Side-chain changes in a nanobody against an Acorus pectinesterase inhibitor domain

A helical phenylalanine, with a lysine one turn away and a methionine one turn the other way, is the landmark of this site. The target is a pectinesterase inhibitor domain-containing protein from Acorus, and the binder is a nanobody (VHH). All structures and binding effects here are computed, and none is measured.

Target sequence: MALLLLFLLLSAVQHSSADANFIKTTCGHLRFRSDVCVRLLELDQRSYAATTNEELSNIALDIITNNYTKVCNFLRDMASQHHGEPIQDPCDQCVFYYNEAVQKLHDAQALMAKKAYNDASLLVDDAVNAPNSCESVFSGAVIPSPVKQTDAYLLDDSQVTRDLIRLLIS

Starting nanobody: EVQLVESGGGLVQPGGSLTLSCAASGFDFSTALLAWYRQAPGKKRELVAFILDDGSTHYMDSVKGRFTISRDNAKNSVYLQMNSLRAEDTAVYYCAAFIVEIIEWSWGQGTLVTVSS

Co-folded model of the target and the binder:
């Protein structure tokens, strides 16, 4: 009884320590942006409890899906506040691209649940069309992008998420 | 803790000038988008100007040529120089930061600018 309980407690502690190192080991398998991978996953405390690459991939996908949604809402609010002004049209166009990307990321989450990892990774890769197209829209309008830094972060985070999902492909 | 503290508002005659200042703390100022918004009585809050980390600026049409936004990263401060003030510039002016790390706006309490003869 006492010896078995001590073994279970030691296993729980050792398992927790292995979980703290697991993020770094998984991100170390990426050819590029391993530092971005660690930073992204460490934003969410669930990452420290993860024991599989699938769990980390799902956490990363959840983080970027939420962040794409926040950017879409920011752009929508900007367009609404500046109706009839030159900045409105670029914001509305960006909202279109970000709405498409949010839908693709939700679809990727559903595909992950079915273990359709290749298809999920392709949708995540397609989602980078939103930050890229949004920056092109502001450049073409000759208006400084209010989401320039955010688009750069989401592009990197999305590529990390795509690559984490690709580790799951046999 | 994120803080944005505006100063420099007041009463000014039409054609006059004011400089608004905003001191920021509690976030990475150097990467943030900094903005001034304003809200006149009974109206929606509207963007006046923003400035990016690289110094690029945007102004609403009605203030172009009259207002200048600037930032001083060493002092964690953003400024709005307002010249040739008009009655329609009367509003509460808000300093705002779009904080890239958390993808959220943070707002100051506002400073009142009244343009009246």
């Amino acid at each position: 009884m006492a010896l078995l309980l001590l073994f279970l407690l030691l296993s729980a502690v050792q398992h927790s320590s292995a979980d703290a190192n697991f993020i770094k080991t998984t991100c170390g398998h990426l050819r590029f942006r391993s530092d971005v991978c660690v930073r992204l996953l460490e934003l969410d405390q669930r990452s420290y409890a993860a024991t599989t690459n699938e769990e980390l991939s799902n956490i990363a996908l959840d983080i970027i899906t939420n962040n794409y949604t926040k950017v879409c809402n920011f752009l929508r609010d900007m367009a609404s506040q500046h109706h009839g002004e030159p900045i409105q049209d670029p914001c509305d166009q960006c909202v279109f691209y970000y709405n498409e990307a949010v839908q693709k990321l939700h679809d990727a989450q559903a595909l992950m649940a079915k273990k359709a990892y290749n298809d999920a990774s392709l949708l995540v890769d397609d989602a980078v069309n939103a930050p890229n197209s949004c920056e092109s829209v502001f450049s073409g309008a000759v208006i400084p992008s209010p989401v320039k830094q955010t688009d750069a972060y989401l592009l990197d985070d999305s590529q990390v998420t795509r690559d984490l999902i690709r580790l799951l492909i046999s | 803790e994120v803080q944005l503290v505006e100063s420099g508002g007041g009463l000014v005659q039409p054609g006059g000038s004011l400089t608004l200042s905003c001191a920021a703390s509690g976030f990475d100022f150097s990467t943030a988008l900094l903005a001034w918004y304003r809200q006149a009585p009974g109206k929606k809050r509207e963007l006046v100007a923003f400035i990016l980390d690289d110094g690029s600026t945007h102004y609403m049409d009605s203030v172009k040529g009259r207002f200048t936004i600037s930032r001083d990263n060493a002092k964690n401060s953003v400024y709005l120089q307002m010249n040739s003030l008009r009655a329609e510039d009367t509003a509460v002016y808000y300093c705002a930061a779009f904080i890239v790390e958390i993808i959220e706006w943070s707002w100051g309490q506002g400073t009142l600018v009244t343009v009246s003869s």

Numbering is sequential along each chain, with no antibody scheme. Each mutant is built on the running best, initially the starting nanobody, and compared with it.

1. Computationally, the binder carrying L33N in CDR1 binds less well than the running best. Leu33 rests against target Pro146, whereas asparagine hydrogen-bonds to that proline's backbone, and binder Ile103 loses touch with target Val71. The hydrogen bond probably does not repay the loss of a nonpolar partner for the proline ring. Leu33 stays.

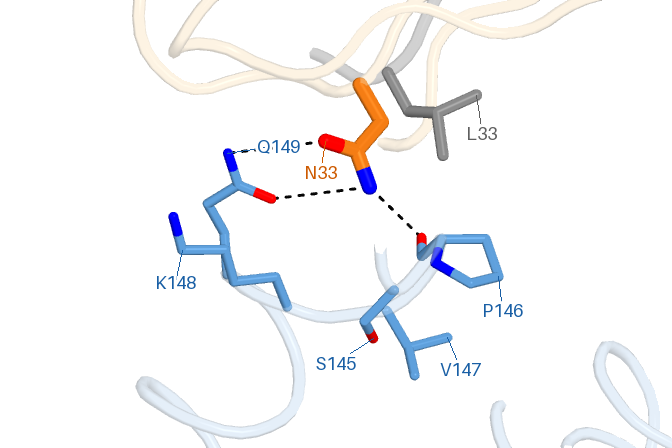
L33N beside target Pro146 and Gln149, with the old side chain gray, the new one orange and target residues blue. The close-ups each come from a single predicted structure, whose polar contacts are dashed; some don't hold up in repeat predictions, and the text doesn't count them.

2. Under S56I in CDR2, predicted affinity hardly moves. Serine and isoleucine both lie against target Pro144, so the extra hydrocarbon seems to find nothing more to cover. Ser56 is kept.

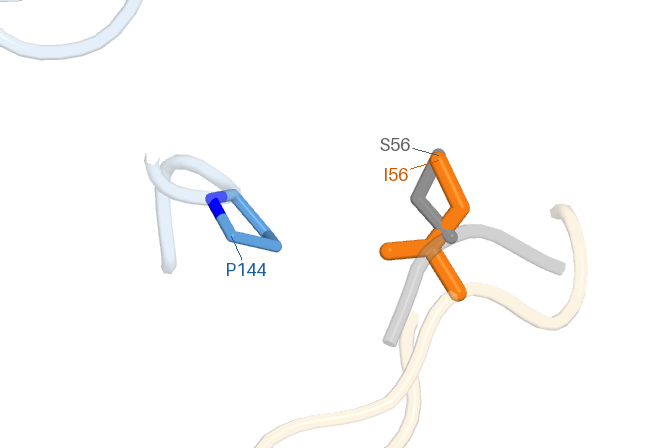
S56I beside target Pro144.

3. For modelled binding, D53K with D54F in CDR2 is very harmful. Binder Asp53 hydrogen-bonds to target Gln149, and Asp54 forms a salt bridge with target Lys148. The mutant cannot be placed reliably, so its contacts are unknown. Removing both acids and adding a positive charge near that lysine is a plausible cause, though neither change can be blamed alone. Both are dropped.

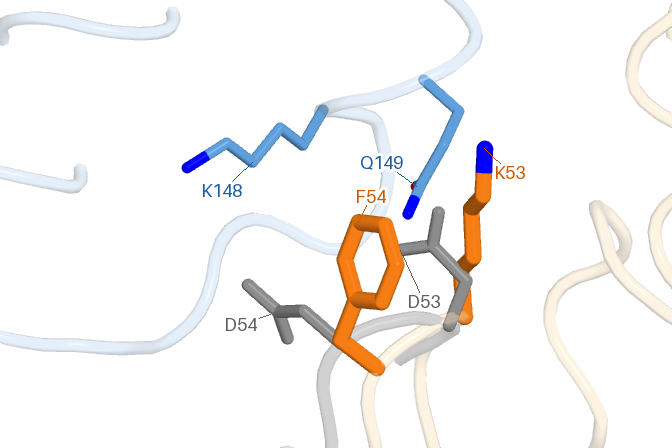
D53K and D54F with target Lys148 and Gln149.

4. The binder carrying F98W in CDR3 is predicted to bind far better than the running best. Phe98 touches target Phe74 and Thr150. Tryptophan keeps the Phe74 contact, reaches target Lys70 and hydrogen-bonds to Thr150. An indole likely suits this spot because it offers a broad face to the aromatic ring and an NH to the hydroxyl.

Nearby, binder Leu47, Phe50 and Leu52 pick up target Gln81, Met78 and Pro144, respectively. The gain comes despite losing the Asp54 salt bridge and a backbone hydrogen bond between binder Ile102 and target Lys70. F98W is carried forward.

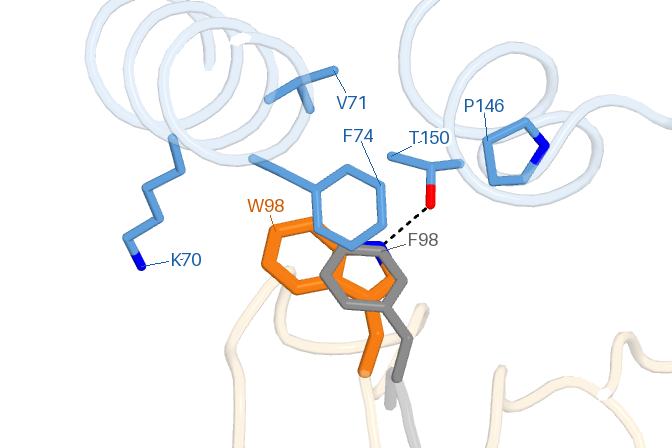
F98W among target Lys70, Phe74 and Thr150.

5. Under Y59H in CDR2, predicted affinity moves downward. Tyr59 only grazes target Glu85, and histidine makes no lasting contact. Next door, however, binder His58 loses its hydrogen bonds to target His82 and Glu85, along with its packing against His82. This suggests an indirect effect on how the neighbor sits. Tyr59 stays.

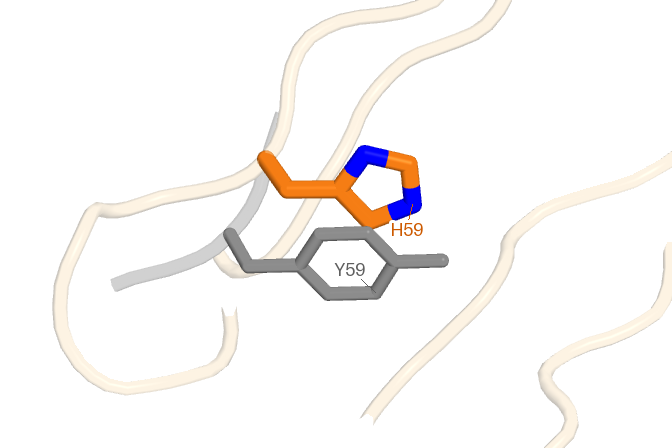
Y59H, with no target residue near enough to draw.

6. For computed binding, L52Y in CDR2 is harmful. Leu52 spans target Pro144 and Pro146, but tyrosine keeps only Pro146, and binder Ser56 also comes off Pro144. With these neighbors, the larger ring appears to fit the target's proline loop less well. Leu52 is kept.

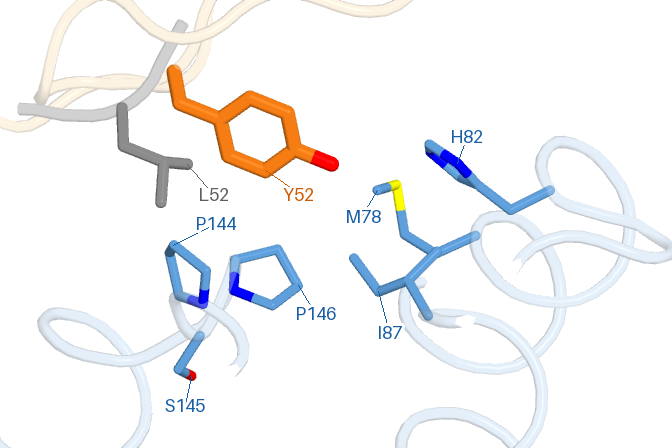
L52Y near target Pro144, Ser145 and Pro146.

7. Computationally, the binder carrying E101F in CDR3 binds far worse than the running best. Glu101 just brushes target Tyr153, while phenylalanine packs against it and target Arg39, and the binder's Asp54 salt bridge returns. Yet binder Leu47 leaves target Gln81, Leu52 leaves target Pro146, and His58 loses its hydrogen bond to target His82. The ring may win its local contacts by shifting the rest of the nanobody out of place. Glu101 stays.

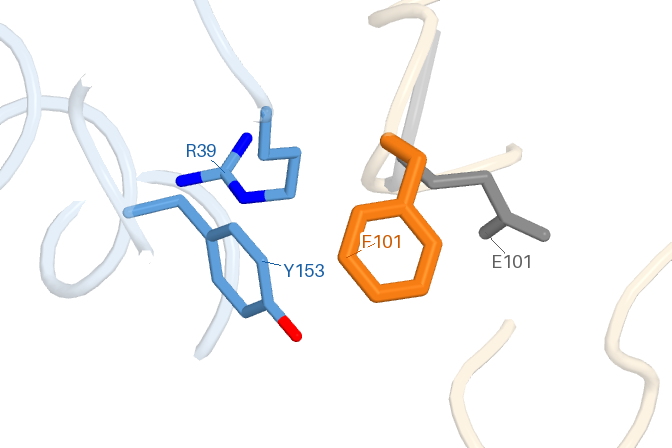
E101F with target Arg39 and Tyr153.

8. Under F50E in CDR2, predicted affinity moves upward. Phe50 lies against target Met78 and Ile87. Glutamate keeps Met78, gives up Ile87 and hydrogen-bonds to target His82. Elsewhere, binder Thr31 gains target Gln149 and binder Ile103 loses target Thr150. Although the patch looks greasy, glutamate probably serves it well by laying its methylenes against the methionine and offering its carboxylate to the histidine. F50E joins F98W in the running best.

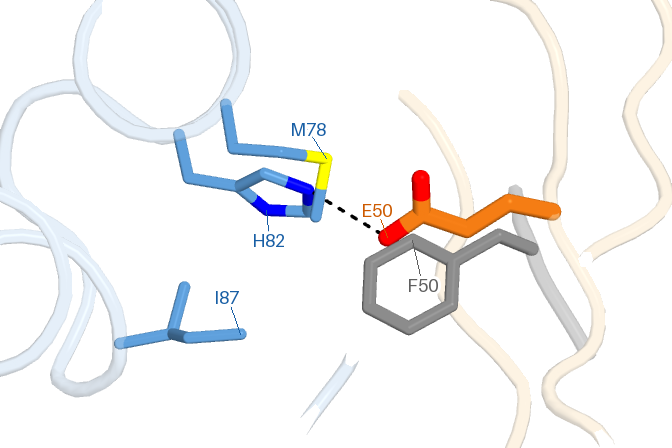
F50E among target Met78, His82 and Ile87.

9. For modelled binding, L52Y with D53F in CDR2 is inconsequential. Tyr52 now holds both target prolines and adds Ser145 between them. Phe53 trades the aspartate's hydrogen bond to target Gln149 for packing against Gln149 and Lys148. Gains and losses may cancel, but the background also differs from mutant 6, so this does not show that Phe53 rescues the tyrosine. Neither is kept.

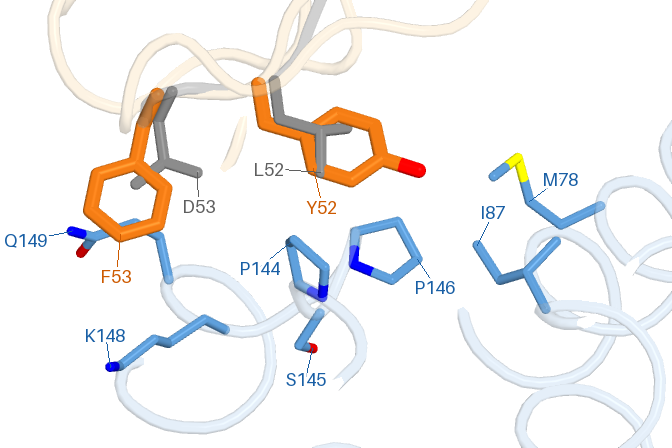
L52Y and D53F along target Pro144, Ser145, Pro146, Lys148 and Gln149.

10. The binder carrying W98V and E101Y in CDR3 is predicted to bind far worse than the running best. Beforehand, Trp98 engages target Lys70, Phe74 and Thr150, while Glu101 has packing and a backbone hydrogen bond with target Tyr153. The mutant yields no trustworthy bound arrangement. Valine is presumably too short to replace the indole, but an aromatic at 101 also fares badly in mutant 7, so either change could be responsible. Both are discarded.

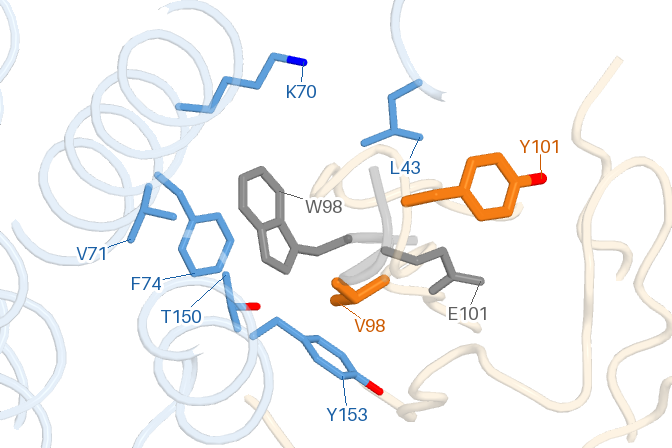
W98V and E101Y with target Lys70, Phe74, Thr150 and Tyr153.

11. Under H58F in CDR2 and I103V in CDR3, predicted affinity rises. Phe58 keeps the histidine's contact with target His82 and extends to target Ile87. Val103 touches target Asn67 and Lys70 just as isoleucine does, and binder Val100 gains target Thr150. Covering Ile87 with a nonpolar ring could help, as could a smaller residue letting CDR3 settle, but the effects are not separated. Both changes are carried forward.

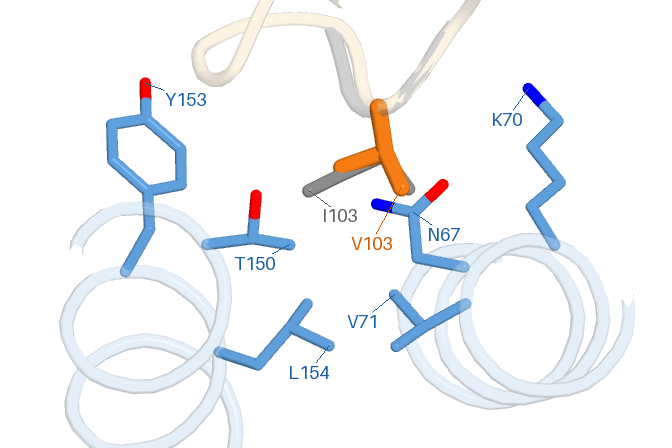
I103V near target Asn67, Lys70 and Thr150.

12. For computed binding, E50F in CDR2 with W98F in CDR3 is very harmful. Restoring the starting phenylalanines removes the hydrogen bonds to target His82 and Thr150. Phe50 meets target Pro146 instead of Met78, and Phe98 touches target Phe74 and Thr150 but misses Lys70. Binder Thr31, Leu47 and Phe58 also shed contacts, although Val103 gains target Thr150. The result agrees with mutants 4 and 8, so Glu50 and Trp98 stay.

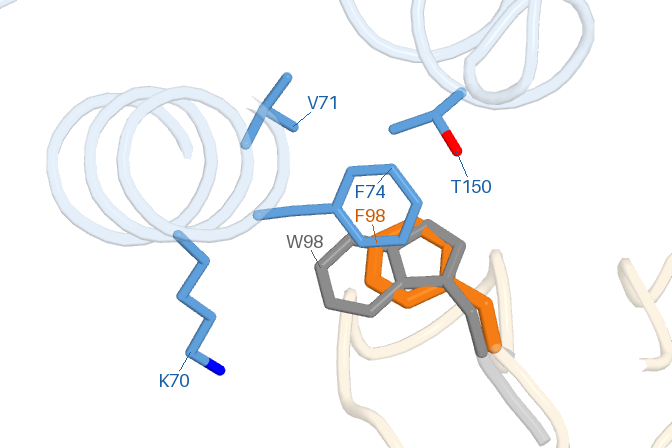
W98F among target Lys70, Phe74 and Thr150.

13. Computationally, the binder carrying V100E and V103Q in CDR3 binds much less well than the running best. Val100 nestles among target Gln149, Thr150 and Tyr153, and Val103 against target Asn67 and Lys70. The mutant's placement is too uncertain to read contacts from. Longer, polar side chains may be crowded here and costly to strip of water, even among polar target residues. Both valines are retained.

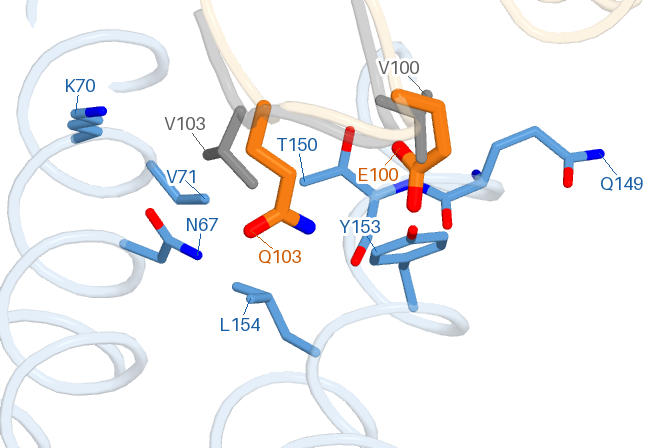
V100E and V103Q laid onto the earlier design's pose, with target Asn67, Lys70, Gln149, Thr150 and Tyr153.

14. Under T31N in CDR1, predicted affinity is about unchanged. Both small polar side chains lean on target Gln149, and either seems adequate for the job. Thr31 stays.

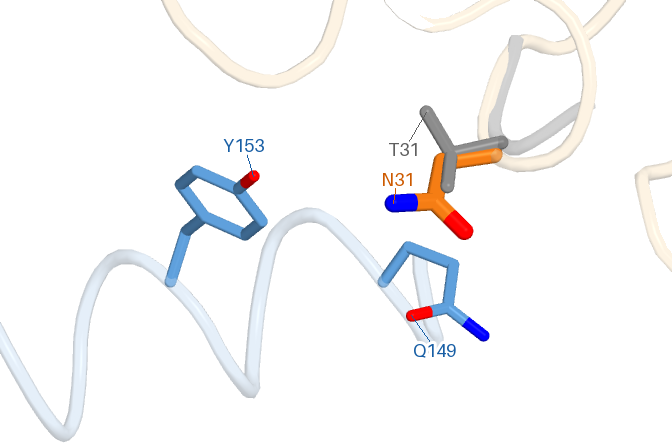
T31N near target Gln149 and Tyr153.

15. For modelled binding, Y59L in CDR2 makes little difference. The glancing contact with target Glu85 disappears and the other contacts hold. The tyrosine ring therefore looks dispensable here. The penalty in mutant 5 may be specific to histidine, or to having binder His58 alongside. Tyr59 is kept.

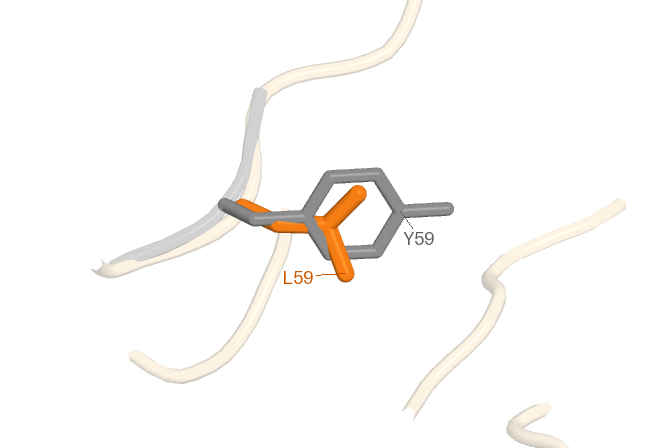
Y59L, with no target residue within drawing range.

16. The binder carrying E50M in CDR2 is predicted to bind less well than the running best. Methionine still touches target Met78 but loses the hydrogen bond to target His82. Binder Phe58 also slips off His82, and binder Val100 off target Thr150. Since both methionine and phenylalanine trail glutamate, its polar tip is the likely advantage. Glu50 stays.

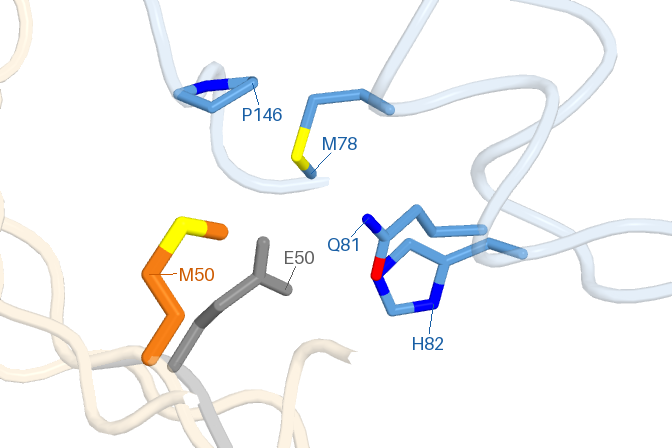
E50M near target Met78, Gln81 and His82.

The best design overall is mutant 11, which carries F50E, H58F, F98W and I103V. It is predicted to bind far better than the start, and its interface is modelled with confidence.

Final nanobody: EVQLVESGGGLVQPGGSLTLSCAASGFDFSTALLAWYRQAPGKKRELVAEILDDGSTFYMDSVKGRFTISRDNAKNSVYLQMNSLRAEDTAVYYCAAWIVEIVEWSWGQGTLVTVSS

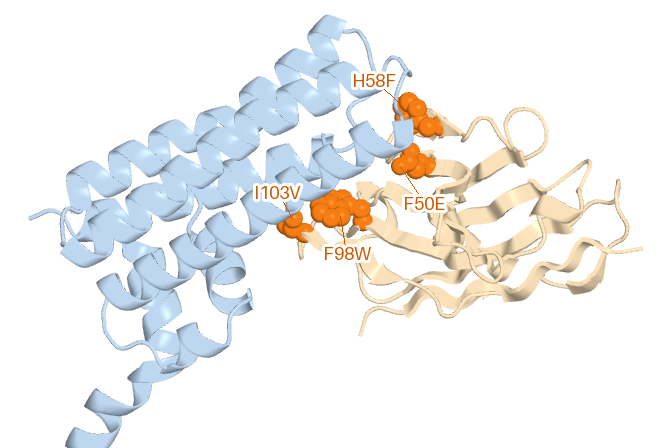
The whole final complex, with the target pale blue, the binder pale orange and side chains that differ from the start as orange spheres.

For this target, the predictions favor side chains that combine packing with a well-placed polar group. The clearest case is tryptophan at binder position 98, against target Lys70 and Phe74 and hydrogen-bonded to Thr150. Next comes glutamate at binder position 50, joining target Met78 to His82. Phenylalanine at 58 and valine at 103 are favored as a pair.

Around them, the preferred binder keeps Leu33 and Leu52 on the target's proline loop, Asp53 on target Gln149, and compact Val100 by target Tyr153. Binder Glu104 pairs with target Lys70 and binder Trp105 covers target Phe74, though neither is varied. Binder positions 31 and 56 tolerate the changes tried, and 59 tolerates leucine.

The predictions argue against asparagine at binder position 33, a nonpolar residue at 50 and an aromatic at 101, and advise caution with tyrosine at 52 or histidine at 59. They also disfavor the paired changes that remove both CDR2 aspartates or make both CDR3 valines long and polar. Above all, avoid adding a local contact at the expense of those across the rest of the site.